Researcher: How does a nanobody grip a surface where long, charged side chains lie among hydrophobic ones and exposed backbone? The target is a LuxR-family transcriptional regulator from Cellulomonas fimi, possibly a single domain of it.

Target sequence: MSMLETRETAGTVTEALTRRERVVLGELAEDVTLEEIATRLFVTRNTVKSQVRSVYRKIGVSTRAEAVAWAVAHGIR

Starting nanobody: QVQLVESGGGLVQAGGSLRLSCAASGSISSDSEPGWYRQAPGKERELVAAIDSDGRLYYADSVKGRFTISRDNAKNTVYLQMNSLKPEDTAVYYCNFMEEDEGDEEVDYTQYWGKGTPVTVSS

A model of the two together, with the target as the first chain:
């Protein structure tokens, strides 16, 4: 039979995201600027944007509004 | 208007190699981010590899060490070199470009997609 992993849990969907990516996505869902996120994470604003782009590619979205909706739907707050 | 034309797919034996190409026509920013996705029958589309605008590379764990993404900015072309192919790599491969829209705090993008190129890896 199939050896494919089931998709029953929310954790399974987020396993493609790195720890840093999950943190950045959670911050996007808050009303904070990219500069504030960068300060909190001790990285540059460009690094935050790079993480955002990686997240968007992995979860299949193109906008912050879509990413926030995805985060809420998958329990990332 | 941007059109993406993929090539290089086909049938290959396990352990073999293929090189996929994706040429972008039209006006696309040099800061655009190329990527390769794949979708196997009965599965969701997954990100395989990408290059961000800073030149940083991403690879899915399942292909790391076997696949290499690269780009030729002069030709607006992105490549996926696929080595040590396994039957599990069988899928339709799609190239994609993400182009940043204006507006810093929105972090919004326009995505362009290819038609897909099938890859079959026989055991």

Modeller: All structures and binding effects here are model predictions, and experiments might show otherwise. Numbering runs sequentially along each chain, not by an antibody scheme. Swapped residues are always the binder's, and their contact partners the target's.

Researcher: Ala50 in CDR2 touches target Arg57. Val107 in CDR3 touches Leu34 and Val52, and its backbone hydrogen-bonds to Tyr56. Tell me if Ala50→Trp with Val107→Leu compromises binding.

Modeller: It doesn't; predicted binding strengthens greatly, making this mutant the current lead. Trp50 reaches target Ser54 as well as Arg57, while Leu107 keeps valine's contacts. Larger hydrophobic side chains probably fill the interface better, though neither swap can be credited alone.

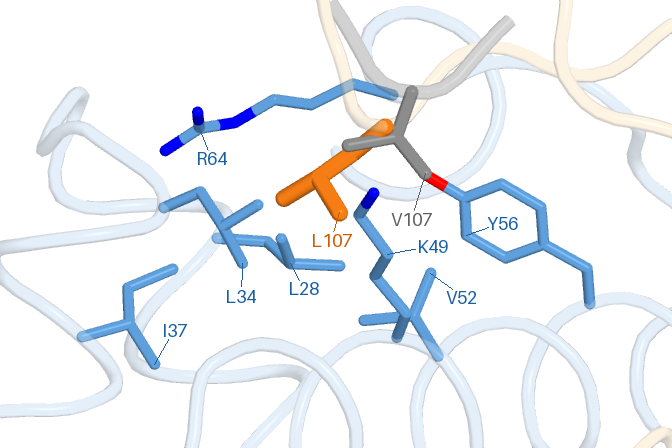
Val107→Leu, with the old side chain gray, the new one orange, and target residues including Leu34, Val52 and Tyr56 blue. Dashes in these pictures mark polar contacts in a single prediction; the text goes by what most predictions agree on, which may be fewer bonds.

Researcher: In CDR3, Phe97 grazes target Arg57 and Glu100 forms a salt bridge with Lys49. Can I order Phe97→Trp with Glu100→Tyr without losing binding?

Modeller: No, predicted binding drops sharply. No reliable arrangement emerges, so blaming the lost charge pair is only a guess.

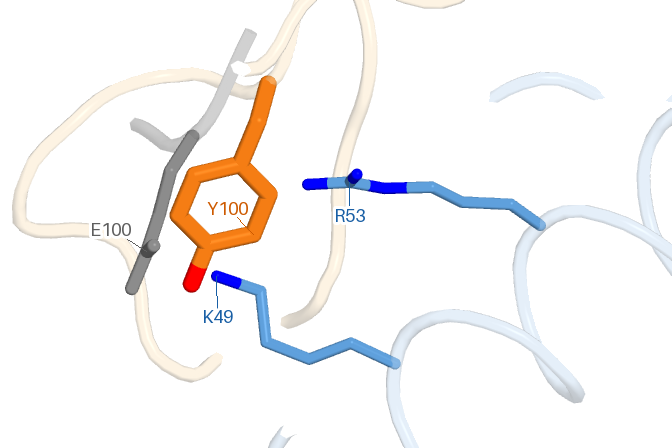
Glu100→Tyr beside target Lys49 and Arg53.

Researcher: Asp54 in CDR2 brushes target Ser50, and Glu105 in CDR3 pairs with Arg64. What happens if I introduce Asp54→Gly and Glu105→Tyr?

Modeller: Predicted binding stays about level, and the current lead stands. Neither new residue holds a steady contact, suggesting that both acids are dispensable in this pose.

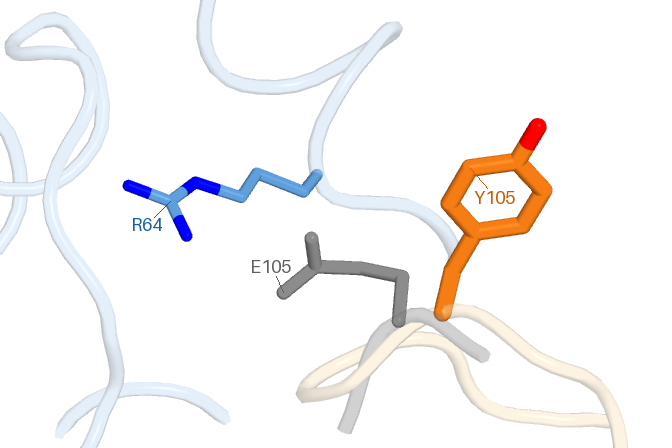
Glu105→Tyr beside target Arg64.

Researcher: Ser53 in CDR2 hydrogen-bonds to target Arg53, and Met98 in CDR3 lies against Arg53 and Arg57. Do Ser53→Glu and Met98→Arg compromise binding?

Modeller: Yes, severely, in the prediction. Glu53 pairs with target Arg53 and Arg98 bonds to Val61's backbone, but the pose shifts and binder Glu106 loses Leu34 and Arg45. An added positive charge may sit poorly among the target's arginines.

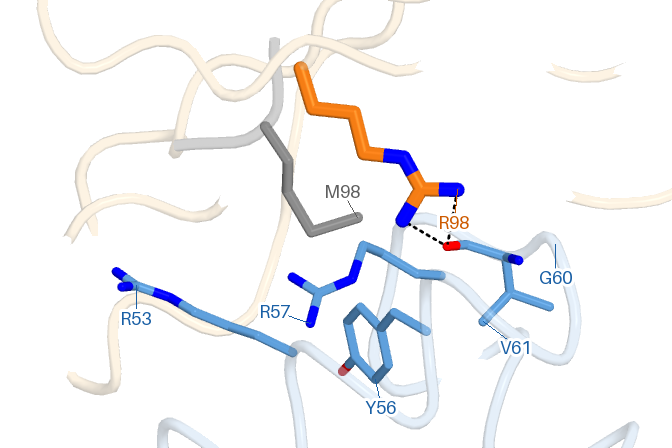
Met98→Arg near target Arg53, Arg57 and Val61.

Researcher: In CDR3, Glu106 touches target Leu34 and pairs with Arg45, while Tyr109 contacts Arg53, Tyr56 and Ser62. Can I safely order Glu106→Pro with Tyr109→Arg?

Modeller: No, binding is expected to fall steeply, and the complex cannot be placed with confidence. Proline may distort the loop, or target Arg53 may repel the arginine.

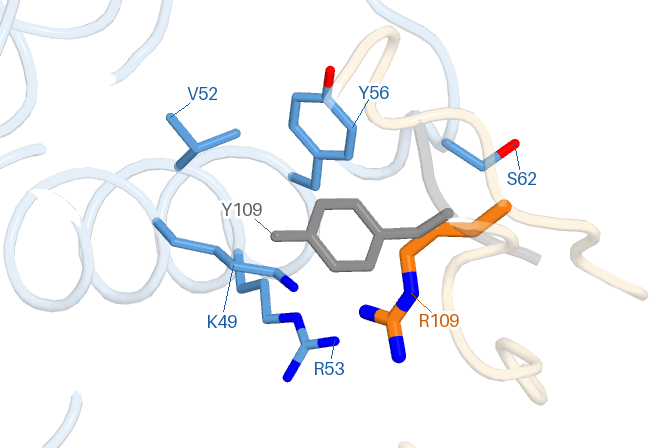
Tyr109→Arg near target Arg53, Tyr56 and Ser62.

Researcher: Phe97 only skims target Arg57, while Asp108 in CDR3 rests on Thr63 and hydrogen-bonds to Arg64's backbone. What happens with Phe97→Arg and Asp108→Ser?

Modeller: Computed binding hardly moves, so the current lead stays. Arg97 finds no lasting partner and Ser108 just brushes Ser62 and Thr63. The contacts don't explain why this costs so little.

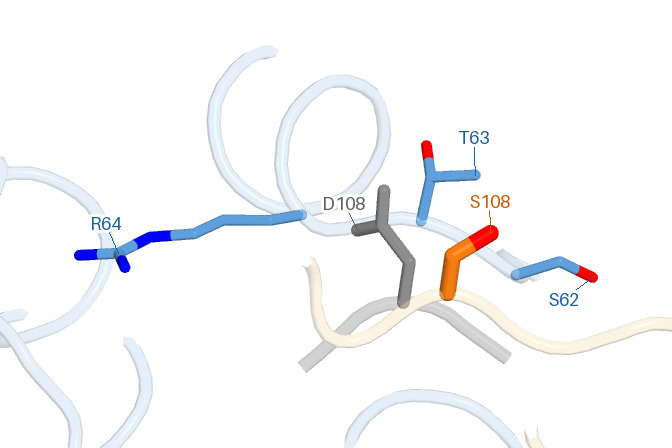
Asp108→Ser beside target Ser62, Thr63 and Arg64.

Researcher: Return to Glu106, at target Leu34 and Arg45, and Tyr109, at Arg53, Tyr56 and Ser62. Tell me if Glu106→Tyr with Tyr109→Gly hurts binding.

Modeller: It doesn't; predicted binding improves, and this becomes the current lead. In a shifted pose, Tyr106 lies against target Asp31, Val32, Thr33 and Arg64, its backbone hydrogen-bonding to Tyr56 and Arg64. Gly109 keeps the backbone bond to Ser62, which needs no side chain. Removing one ring may let the loop seat the other.

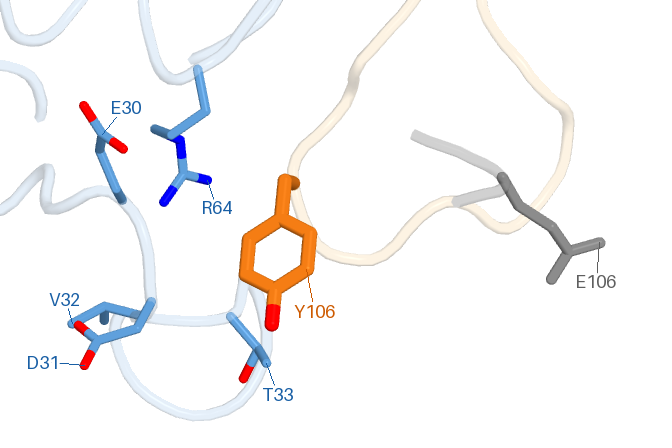
Glu106→Tyr near target Asp31, Val32, Thr33 and Arg64, with the old binder laid onto the new pose.

Researcher: Glu100 now pairs with target Lys49 and Arg53, and Leu107 nestles among Lys49, Val52, Arg53 and Tyr56. Can I order Glu100→Phe with Leu107→Asp without worry?

Modeller: No, expect a large loss in modelled binding. Phe100 touches Arg53 and Tyr56, while Asp107 pairs with Arg53 but leaves Val52 and Tyr56. A carboxylate is costly to strip of water and probably suits this hydrophobic patch poorly.

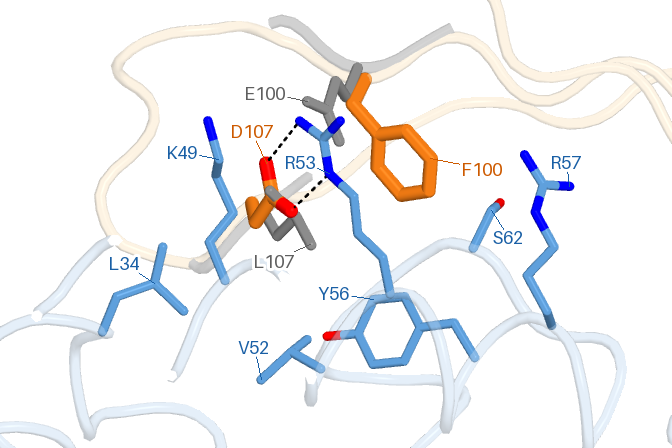
Leu107→Asp and Glu100→Phe among target Lys49, Val52, Arg53 and Tyr56.

Researcher: Glu33 in CDR1 pairs with target Arg53 and Arg57. Glu105 pairs with Arg45 and contacts Thr33 and Leu34. Suppose I introduce Glu33→Ser and Glu105→Arg?

Modeller: Predicted binding decreases greatly, with no dependable structure. Removing one negative charge and reversing another plausibly spoils the match to these arginines.

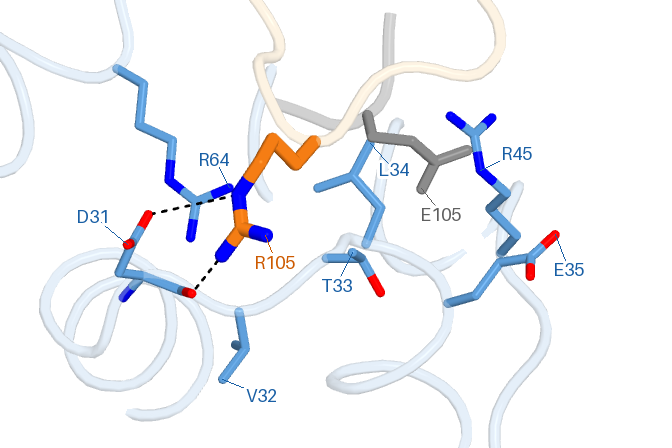
Glu105→Arg near target Thr33, Leu34 and Arg45.

Researcher: Tyr106 covers target Asp31 through Thr33 and Arg64, and Gly109 bonds to Ser62. Do Tyr106→Leu and Gly109→Phe compromise binding?

Modeller: Yes, computed binding is far weaker. The pose shifts: Phe109 gains Val52, Arg53 and Tyr56, but Leu106 merely grazes Arg64. A ring seems more useful at binder position 106 than at 109.

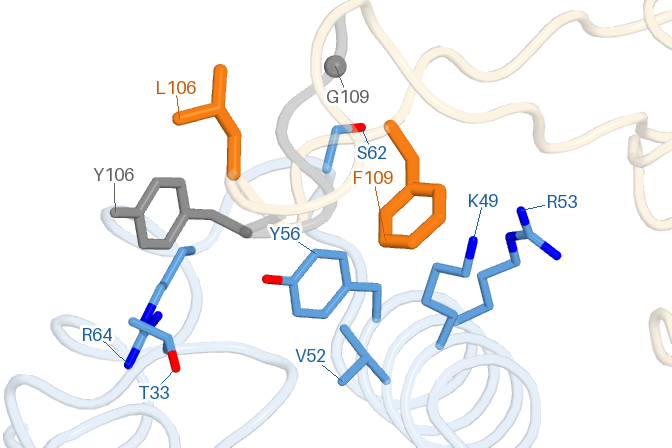
Tyr106→Leu and Gly109→Phe near target Arg53, Tyr56, Ser62 and Arg64.

Researcher: Starting from those same contacts, can I order Tyr106→Phe with Gly109→Thr and keep binding?

Modeller: No, binding is predicted to drop. Thr109 touches Tyr56 and adds a hydrogen bond to Ser62, but the pose moves and Phe106 scarcely reaches Arg64. Either the missing hydroxyl or the loss of glycine's flexibility could unseat the ring.

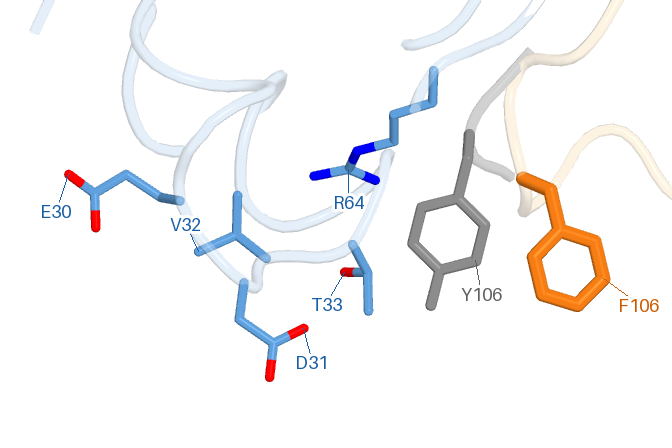
Tyr106→Phe near target Asp31, Thr33 and Arg64.

Researcher: Asp104 in CDR3 lightly touches target Leu34 and Arg45, while Tyr106 occupies its patch by Thr33 and Arg64. What happens with Asp104→Ile and Tyr106→Trp?

Modeller: Modelled binding falls sharply, and the placement becomes uncertain. Tryptophan may be too bulky there, though the lost acid could also matter.

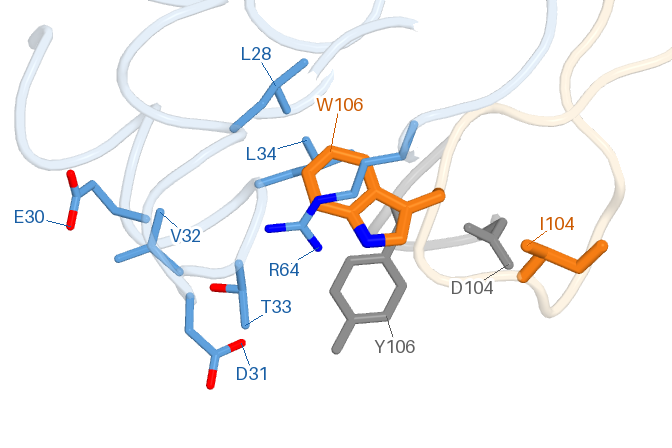
Tyr106→Trp and Asp104→Ile near target Thr33, Leu34 and Arg64.

Researcher: Thr110 in CDR3 just brushes target Ser62. Tell me if Thr110→Ile, with Tyr106→Trp at that same patch, compromises binding.

Modeller: Yes, predicted binding suffers badly, again without a trustworthy structure. The shared tryptophan is suspect, but neither mutant isolates it.

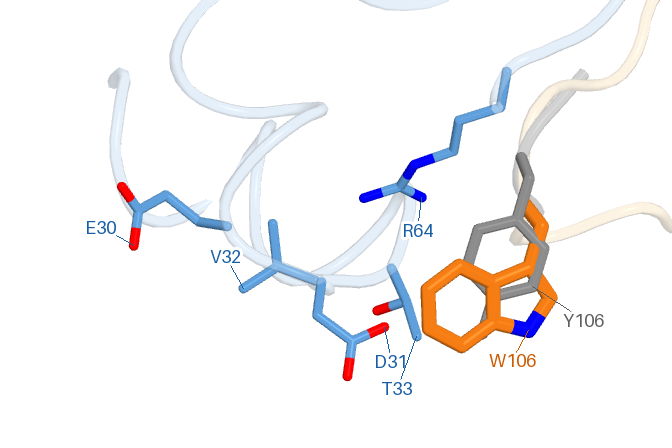
Tyr106→Trp near target Asp31, Val32, Thr33 and Arg64.

Researcher: Asp108 holds target Thr63 and Arg64's backbone, and Thr110 skims Ser62. Can I safely order Asp108→Gln with Thr110→Ile?

Modeller: No, a steep drop is predicted, with no reliable contacts to explain it. Glutamine may not reproduce the short aspartate's hydrogen bond, or isoleucine may disturb the loop.

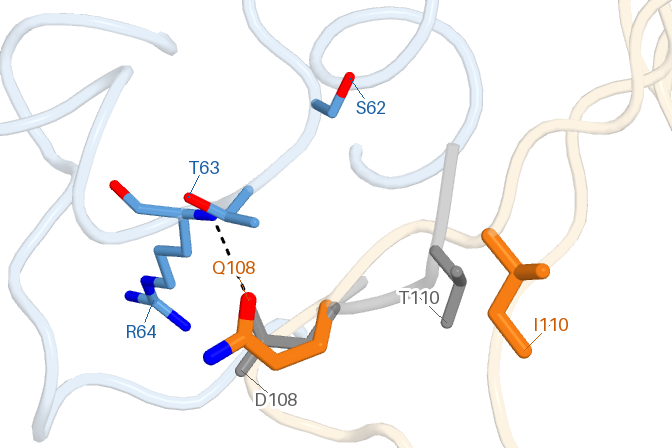
Asp108→Gln and Thr110→Ile beside target Ser62, Thr63 and Arg64.

Researcher: Glu105 pairs with target Arg45, and Tyr106 leans on Arg64. Suppose I introduce Glu105→Leu and Tyr106→Lys?

Modeller: Computed binding decreases greatly, and no convincing complex forms. Losing an acid and adding a base probably works against this arginine-rich surface.

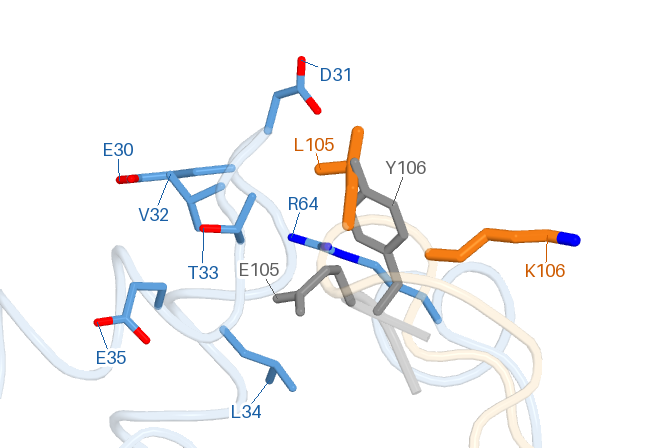
Glu105→Leu and Tyr106→Lys near target Thr33, Leu34 and Arg64.

Researcher: Asp52 in CDR2 now has no steady partner. Gln111 in CDR3 hydrogen-bonds to target Gly60's backbone and touches Val61 and Ser62. Do Asp52→Asn and Gln111→Ala compromise binding?

Modeller: No, they strengthen predicted binding, and this mutant becomes the current lead. Asn52 only grazes Arg53, and Ala111 Ser62. Elsewhere, binder Tyr37, Trp50 and Glu100 gain packing against target Arg57, Ser54 and Arg53, respectively. The swaps may help by letting other residues settle closer.

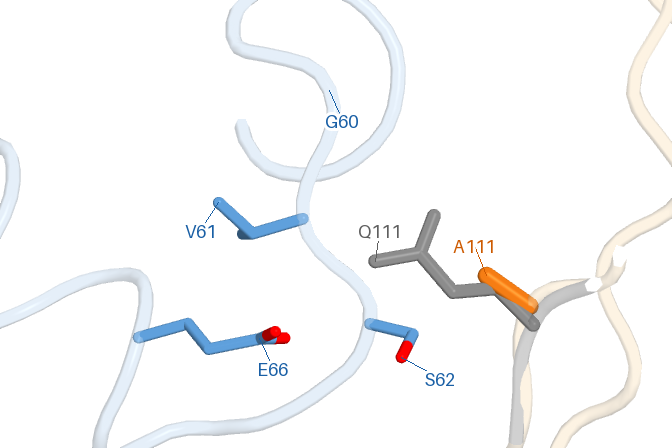
Gln111→Ala beside target Gly60, Val61 and Ser62.

Researcher: Tyr106 spans target Asp31 through Thr33 and Arg64, and Asp108 holds Thr63 and Arg64. Can I order Tyr106→Ser with Asp108→Glu without losing binding?

Modeller: No, modelled binding drops heavily. Glu108 keeps aspartate's contacts, but Ser106 leaves the patch for a backbone hydrogen bond to Lys49. Losing the ring is the likelier cause.

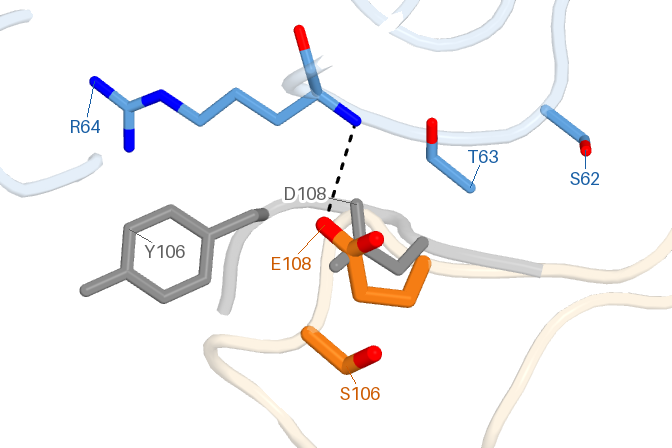
Tyr106→Ser and Asp108→Glu near target Ser62, Thr63 and Arg64, with the old binder laid onto the new pose.

Researcher: With Tyr106 on that patch and Leu107 against target Lys49, Val52, Arg53 and Tyr56, what do Tyr106→Phe and Leu107→Phe do?

Modeller: Predicted binding decreases. Both phenylalanines keep the old partners, so the local contacts don't explain it. Binder Tyr37, Trp50 and Met98 each lose some packing, perhaps because extra bulk at 107 pries the interface apart.

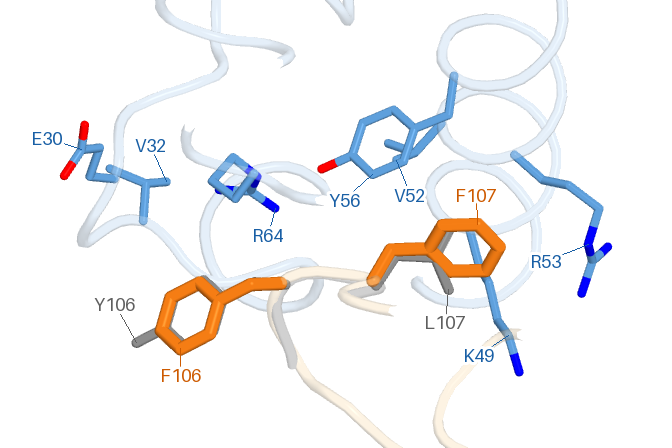
Tyr106→Phe and Leu107→Phe near target Val32, Val52, Tyr56 and Arg64.

Researcher: Which design comes out best?

Modeller: The one carrying Ala50→Trp, Asp52→Asn, Glu106→Tyr, Val107→Leu, Tyr109→Gly and Gln111→Ala. It is predicted to bind far better than the start, through a confidently modelled interface.

Final sequence: QVQLVESGGGLVQAGGSLRLSCAASGSISSDSEPGWYRQAPGKERELVAWINSDGRLYYADSVKGRFTISRDNAKNTVYLQMNSLKPEDTAVYYCNFMEEDEGDEYLDGTAYWGKGTPVTVSS

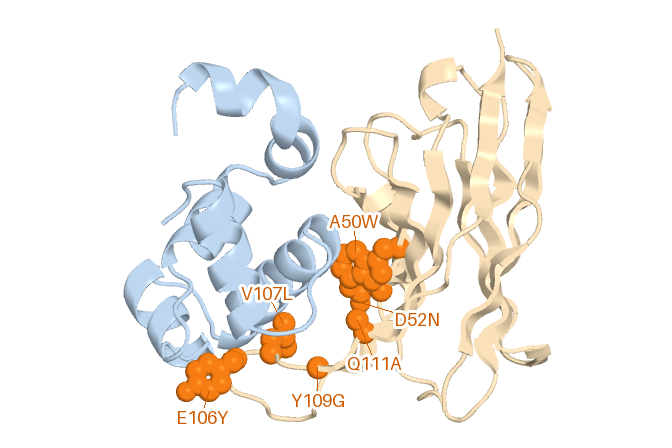
The final complex, with the target pale blue, the binder pale orange, and side chains that differ from the start as orange spheres.

Researcher: So what does this target want from a binder?

Modeller: The predictions favor well-fitted nonpolar packing flanked by acids. On the binder, that means tyrosine at 106 against target Asp31 through Thr33 and Arg64, leucine at 107 against Val52 and Tyr56, and tryptophan at 50 across Arg53, Ser54 and Arg57. Binder Tyr37, Leu47 and Met98 also surround target Arg57.

The binder's Glu33, Glu100 and Glu105 meet the target's arginines, while its Asp108 and Gly109 hydrogen-bond to target backbone. Small residues at 109 and 111 appear to suit this pose.

The predictions discourage new positive charges facing the arginines, an acid or a ring at 107, and replacing Tyr106, where mutants with phenylalanine lose least. Because every swap comes paired with another, each single-position preference remains an inference.